The target is the thiamine biosynthesis protein ThiS from Verrucomicrobiota, possibly a single domain of it.

Target sequence: MNISLNDEPHEIAEGMKLKDFLVKLDLDDFNGWAIAINENVIPRDTFHAVVLHEGDKLLLIQATQGG

Starting nanobody, numbered sequentially along the chain: QVQLQESGGGLVQAGGSLRLSCAASGITISKYNAAWYRQTPGKQRERIAIIRYFGFTNYVDSVKGRFTISRDDAKNTMYLQMNSLIPEDTAVYYCNLRDVLTDDDESFWGRGTQVTVSS

A model of the two together, with the target as the first chain:
Amino acid sequence: MNISLNDEPHEIAEGMKLKDFLVKLDLDDFNGWAIAINENVIPRDTFHAVVLHEGDKLLLIQATQGG
Amino acid sequence: QVQLQESGGGLVQAGGSLRLSCAASGITISKYNAAWYRQTPGKQRERIAIIRYFGFTNYVDSVKGRFTISRDDAKNTMYLQMNSLIPEDTAVYYCNLRDVLTDDDESFWGRGTQVTVSS
């Protein structure tokens, strides 16, 4: 299935969870990061339960002390 | 055919600096998660620095503040600036590109370059 991260297309496995997608990106430490799906910010404590769907638009936002 | 060519390794005294380069051909480095790994004899290869295709970086604690990963997209080249070297940094250093845009999860590796830090 196809999703986007910061407007970059990704082809991923059907039914992939948000946590598994972030681990695939080597993003297993979320201190300093936020993520939105279809303009809705996702709370960190829900990442393990969020399932990605065809056409989801993800936005990864670095916090101000990232760098 | 993808080729990754490391350079800049060698012998350096403790406290010295080296800059490693990984020049890529047949592949666009900025479309991949790019990383430096190192390996000492008898140990598993360790990822020490990463620059993701969207520009975010991370380092292992043992090199944080001493090493800097960077990328020059115009030269299709990744770098590792290594400062304040210690004998424990002695290893073979590998560059790695990992495809994170597709379901294939494909990786490409360089041949490695030796770094030796004398006390």

All structures and outcomes here are computed, not measured, so every verdict on binding is a prediction.

The first mutant carries L101W in the binder's CDR3, where leucine packs against target E8 and H10 and pairs its backbone with E11. Computed binding goes down, and no reliable pose emerges. The indole may be too bulky for this site beside a target strand.

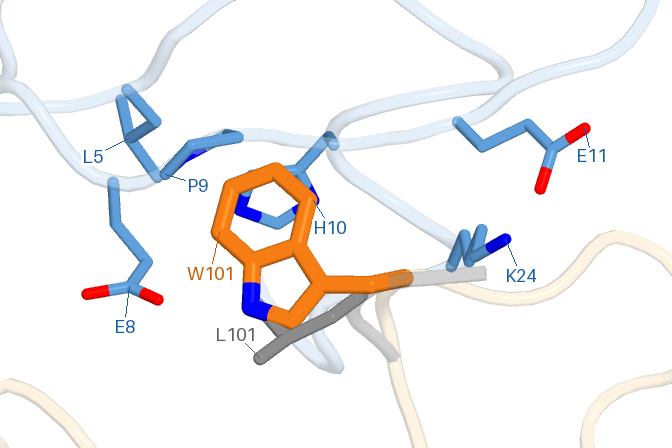
L101W overlaid on the parent's pose near E8, H10 and E11, with the old side chain gray, the new one orange and target residues blue. Only one of the repeated predictions is pictured each time, with dashes for its possible hydrogen bonds; only those that persist from model to model count as bonds in the text.

The next mutant combines L101R with R98F, also in CDR3. R98 forms a salt bridge with target D26 and a hydrogen bond to the K24 backbone. The modelled interaction gets much weaker. The binder's placement is uncertain, but phenylalanine can make neither of those polar contacts, which may contribute.

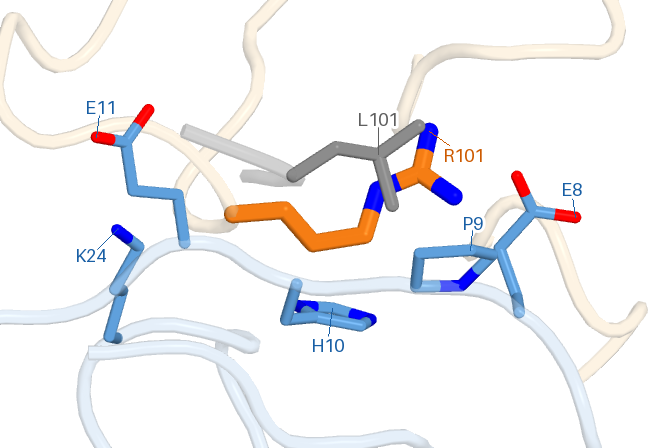
L101R overlaid on the parent's pose near target E8, H10 and E11.

T57K alters a CDR2 residue with no steady target contact, while D103I alters a CDR3 residue that pairs its backbone with target E11 and rests on A13. The pair is predicted to boost binding and enters the parent sequence, the best design so far. I103 keeps both contacts, K57 makes no lasting one, and binder F54 now reaches target L25. Removing a negative charge and adding a positive one may suit this acidic target, although neither replacement is tested alone.

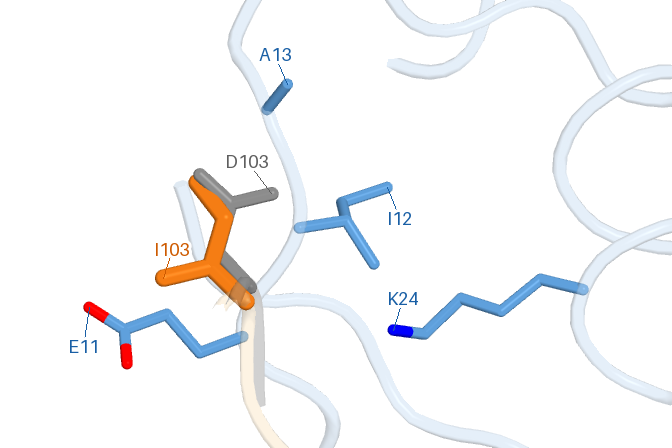
D103I beside target E11, I12 and A13.

L101R is now paired with R98K, again changing the residue on target E8 and H10 and the one bonded to K24 and D26. Computed binding goes up, and both replacements are retained. K98 keeps the D26 salt bridge but loses the K24 hydrogen bond, while R101 preserves the leucine's contacts and adds a salt bridge to E8. Binder V100 and D105 also engage target K24. The contrast with R98F plus L101R suggests that position 98 needs its positive charge, though the parent sequence also differs.

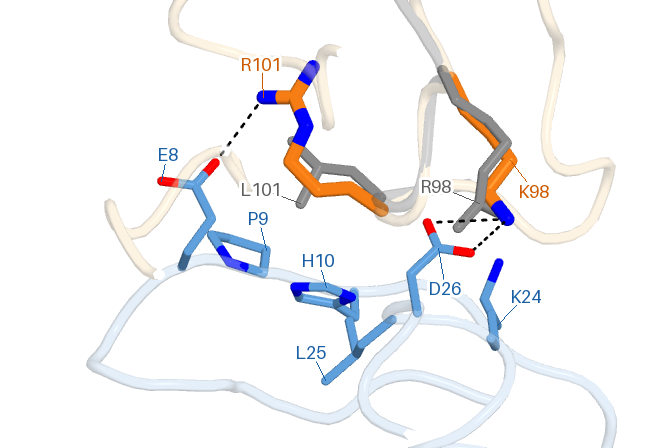
L101R and R98K among target E8, H10, K24 and D26.

F54Y modifies a CDR2 ring that lies against target L5, L25, L27 and L60, and the accompanying K98I replaces a salt-bridge partner of D26. Predicted binding falls sharply. Y54 retains most of the packing and hydrogen-bonds to the L25 backbone, but I98 has no stable contact. Binder N33 and I50 also lose their hold on the target, although binder K31 gains a salt bridge to E8. Disruption around D26 is a plausible cause, but the hydroxyl among the leucines may share the blame.

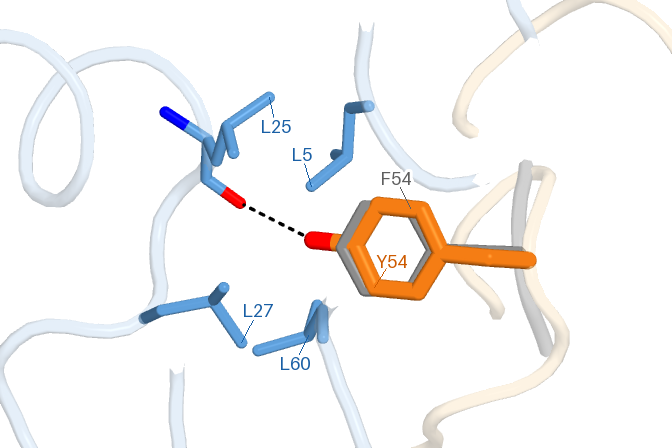
F54Y among target L5, L25, L27 and L60.

In the R101Y and I103D mutant, both replaced residues pair with the backbone of target E11. R101 also contacts E8 and H10, and I103 lies along E11 to A13. The modelled interaction weakens greatly, leaving no dependable pose. Tyrosine cannot form the E8 salt bridge and aspartate restores a negative charge near E11, so both may cost something.

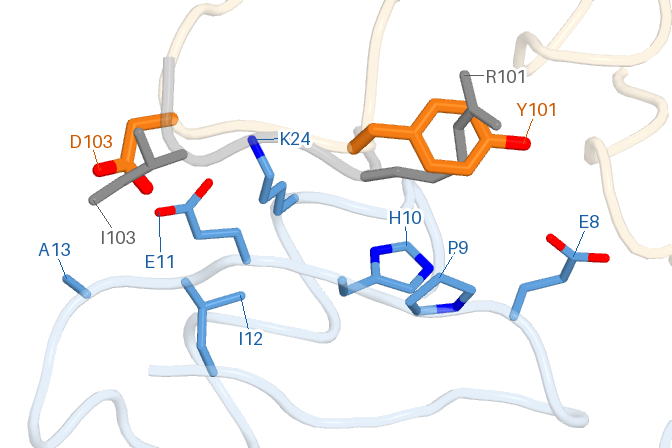
R101Y and I103D along target residues E8 to A13.

F54H changes only the ring that sits among the target's leucines. It is predicted to diminish binding severely, and the complex cannot be modelled with confidence. The smaller, more polar imidazole is probably a poor partner for this hydrophobic patch.

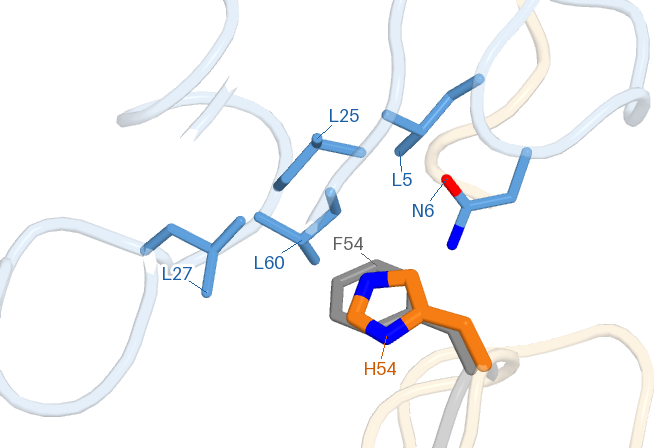
F54H with target L5, L25, L27 and L60.

In CDR1, N33T replaces an asparagine that hydrogen-bonds to target D26 and the L25 backbone. Computed binding stays about level, and the parent sequence keeps N33. T33 makes no consistent contact, while binder R52 gains packing against D26. The asparagine's bonds therefore appear dispensable.

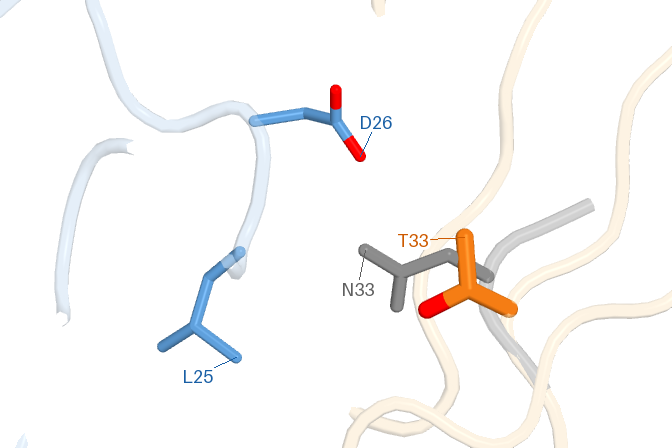
N33T next to target L25 and D26.

Y53N and F54L replace adjacent CDR2 aromatics. Y53 lies against target E8 and H10 and hydrogen-bonds to the latter, while F54 covers the leucine patch. Computed binding drops steeply, with no trustworthy pose. The smaller side chains probably cover too little surface, but their separate effects are unknown.

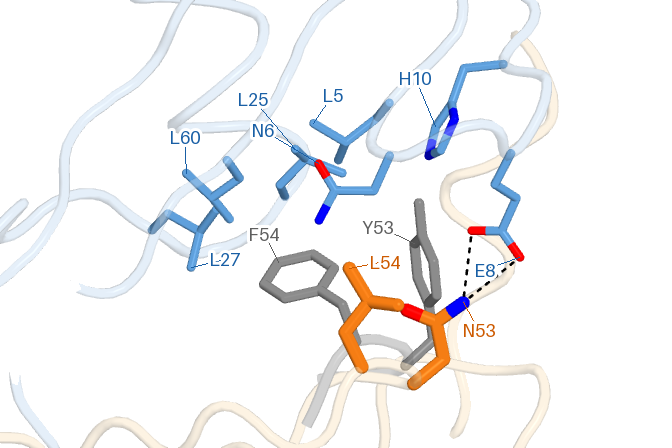
Y53N and F54L near target L5, E8, H10 and L27.

F56G removes a CDR2 ring that packs against target W33, L60 and Q62. The modelled interaction gets stronger, and G56 joins the parent sequence. The glycine only grazes W33 and Q62, but binder F54 now contacts W33, while binder R52 loses its bond to the L25 backbone. The extra room or backbone freedom may let the loop seat F54 better.

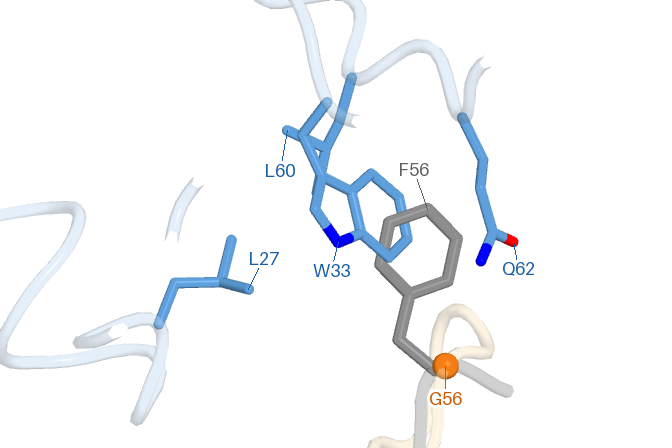
F56G facing target W33, L60 and Q62.

Y53I and R101E alter two binder residues that both rest on target E8 and H10. Together they are predicted to diminish binding greatly, and the pose is unresolved. Glutamate would likely repel E8, and isoleucine cannot supply the tyrosine's hydrogen bond to H10.

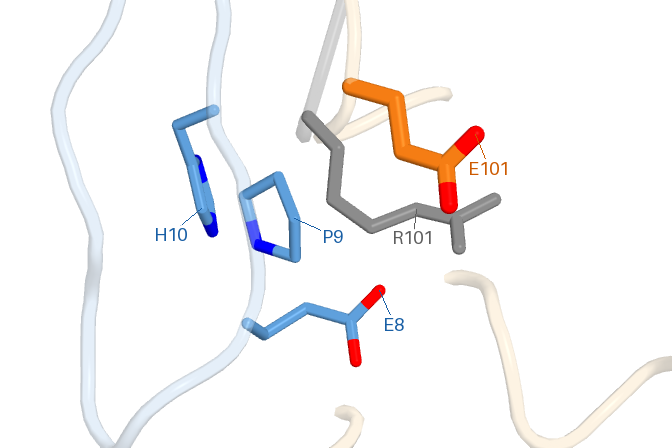
R101E overlaid on the parent's pose near target E8, P9 and H10.

N33P returns to the asparagine bonded to target L25 and D26. Computed binding goes far down, and no credible pose remains. Since threonine is tolerated without those bonds, proline more likely distorts the binder's own backbone.

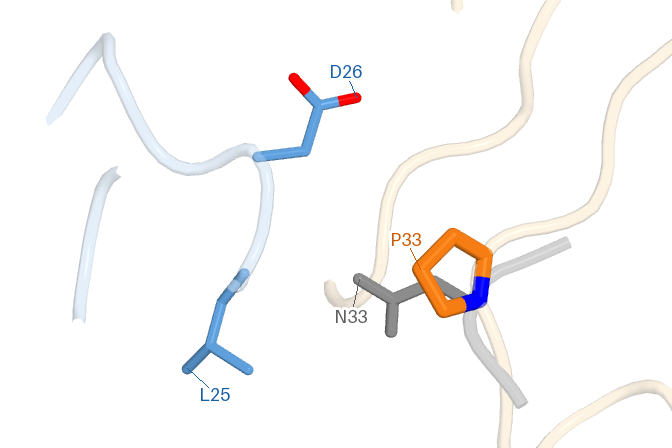
N33P next to target L25 and D26.

I50N puts a polar group in place of a CDR2 isoleucine that packs against target D26. The modelled interaction is essentially unchanged, and I50 stays. N50 only brushes D26, while the binder's framework residue R47 gains packing there, perhaps compensating.

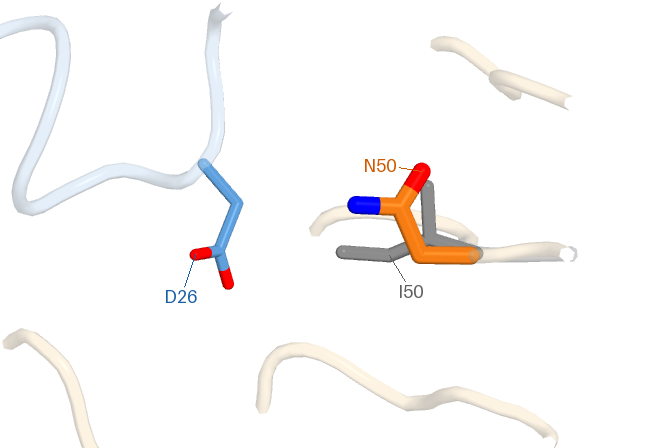
I50N beside target D26.

R101Y is next tested alone, replacing the arginine that lies on target E8 and H10. Predicted binding declines steeply. Y101 keeps H10 and the backbone pairing with E11 but loses all contact with E8. Binder I103 also leaves target A13, although K98 gains a bond to the target's K24 backbone. Since tryptophan also fares poorly here, the site seems to prefer a flexible side chain that reaches E8, ideally with a positive charge.

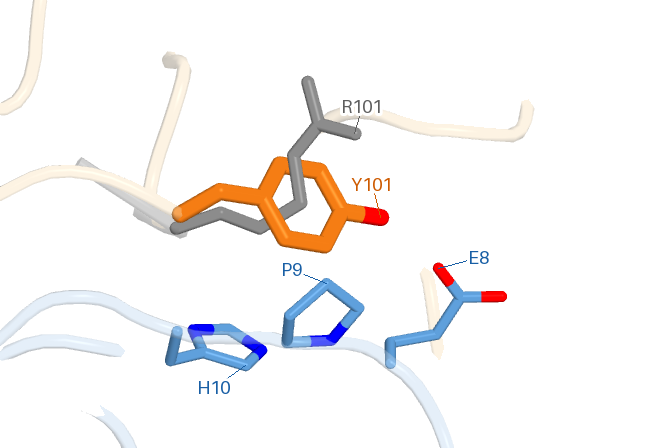
R101Y near target E8, P9 and H10.

R52G strips away a CDR2 side chain that packs against target D26 and L27 and hydrogen-bonds to the D26 backbone. The modelled interaction gets weaker. G52 scarcely reaches L27, and binder N33, F54 and I103 lose contacts with target D26, L5 and A13, respectively. Binder R47 picks up a bond to the D26 backbone, but the lost bulk probably loosens the fit.

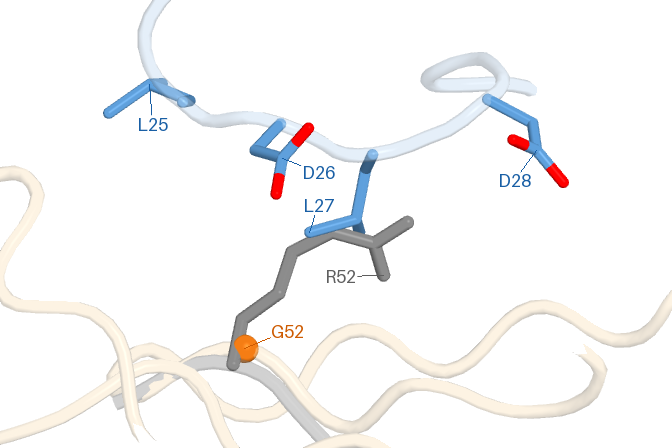
R52G near target L25, D26 and L27.

R52F replaces the same arginine, on target D26 and L27, with an aromatic ring. Computed binding goes up, and F52 is carried forward. It packs against D26, L27 and W33, while binder K57 and N58 gain hydrogen bonds to target Q62 and D29. Binder N33 and I50 lose contact with D26, which R47 now packs against, and F54 leaves target L25. Together with the glycine result, this suggests that position 52 needs bulk more than charge.

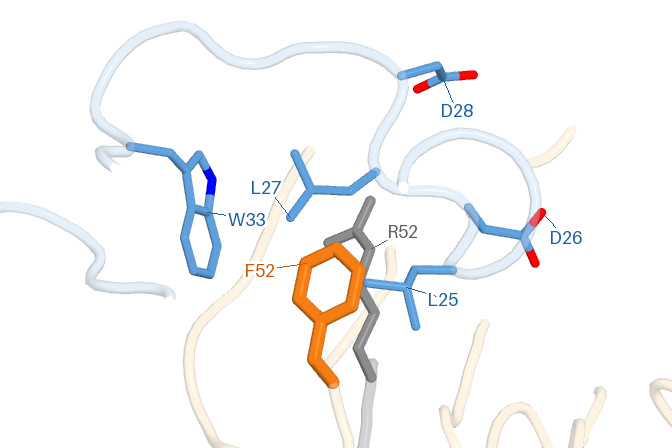
R52F with target D26, L27 and W33.

F54S replaces the ring now resting on target L5, W33 and L60, and I103V shortens the side chain on target I12 and A13. The modelled interaction becomes far weaker. S54 makes only a glancing contact with target N6, whereas V103 keeps the backbone pairing and packs on E11 and I12 without A13. The vacated hydrophobic patch is the likelier cause, though the replacements are not separated.

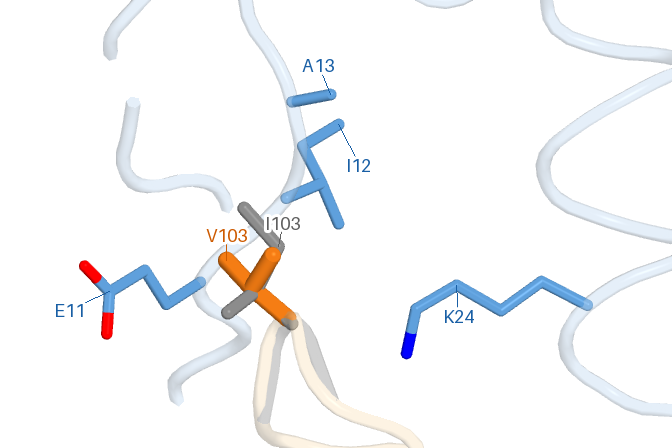
I103V beside target E11, I12 and A13.

G56A adds a methyl group where glycine skims target W33 and Q62. Its partner, V100L, enlarges a CDR3 residue that packs against target L25 and bonds through its backbone to H10 and K24. This mutant is predicted to diminish binding markedly and yields no secure pose. Either replacement could crowd the interface, but no contacts are available to tell which.

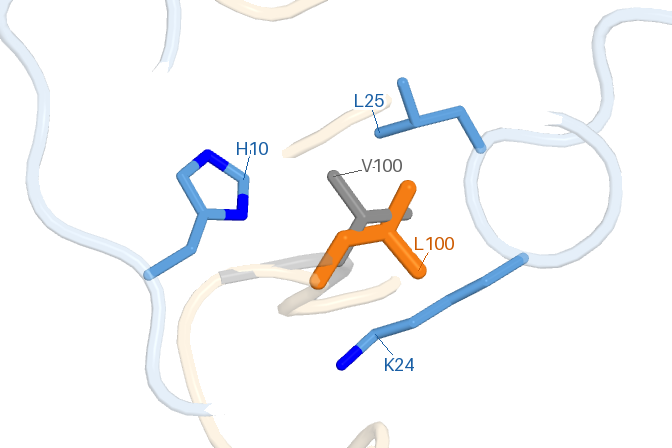
V100L among target H10, K24 and L25.

The best design carries R52F, F56G, T57K, R98K, L101R and D103I. Its computed binding is far stronger than that of the starting nanobody, and its interface is predicted with confidence.

Final sequence: QVQLQESGGGLVQAGGSLRLSCAASGITISKYNAAWYRQTPGKQRERIAIIFYFGGKNYVDSVKGRFTISRDDAKNTMYLQMNSLIPEDTAVYYCNLKDVRTIDDESFWGRGTQVTVSS

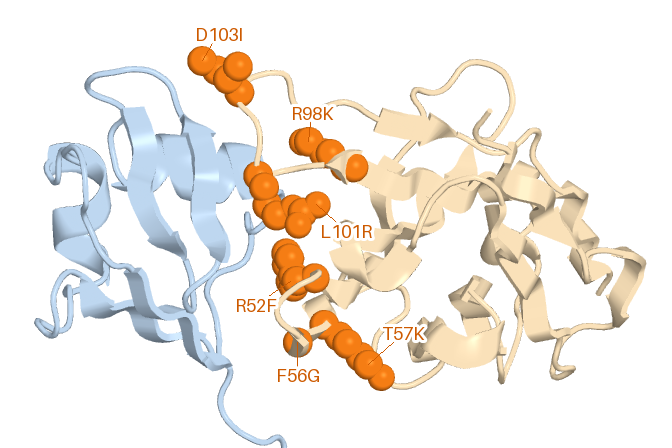
The final complex, with the target pale blue, the binder pale orange and side chains that differ from the start shown as orange spheres.

The predictions favor a binder that covers the target's hydrophobic patch and places positive charges against the acidic residues around it. In CDR2, this means phenylalanines at 52 and 54 over target L5, L27, W33 and L60, with glycine at 56 and tyrosine kept at 53 against H10. In CDR3, it means lysine at 98 for target D26, arginine at 101 for E8, and backbone pairing with E11 through positions 101 and 103. The favored design also has V100 on target L25, I103 on I12 and A13, and D105 paired with K24. Its framework residue R47 forms salt bridges with target D26 and D28, and K64 with D29.

Binder positions 33 and 50 appear to tolerate some change. The predictions argue against proline at 33, glycine at 52, histidine at 54 and large aromatics at 101. On the less direct evidence of paired replacements, they also disfavor small side chains at 53 and 54, an uncharged residue at 98, an acid at 101, and enlarging 56 and 100 together.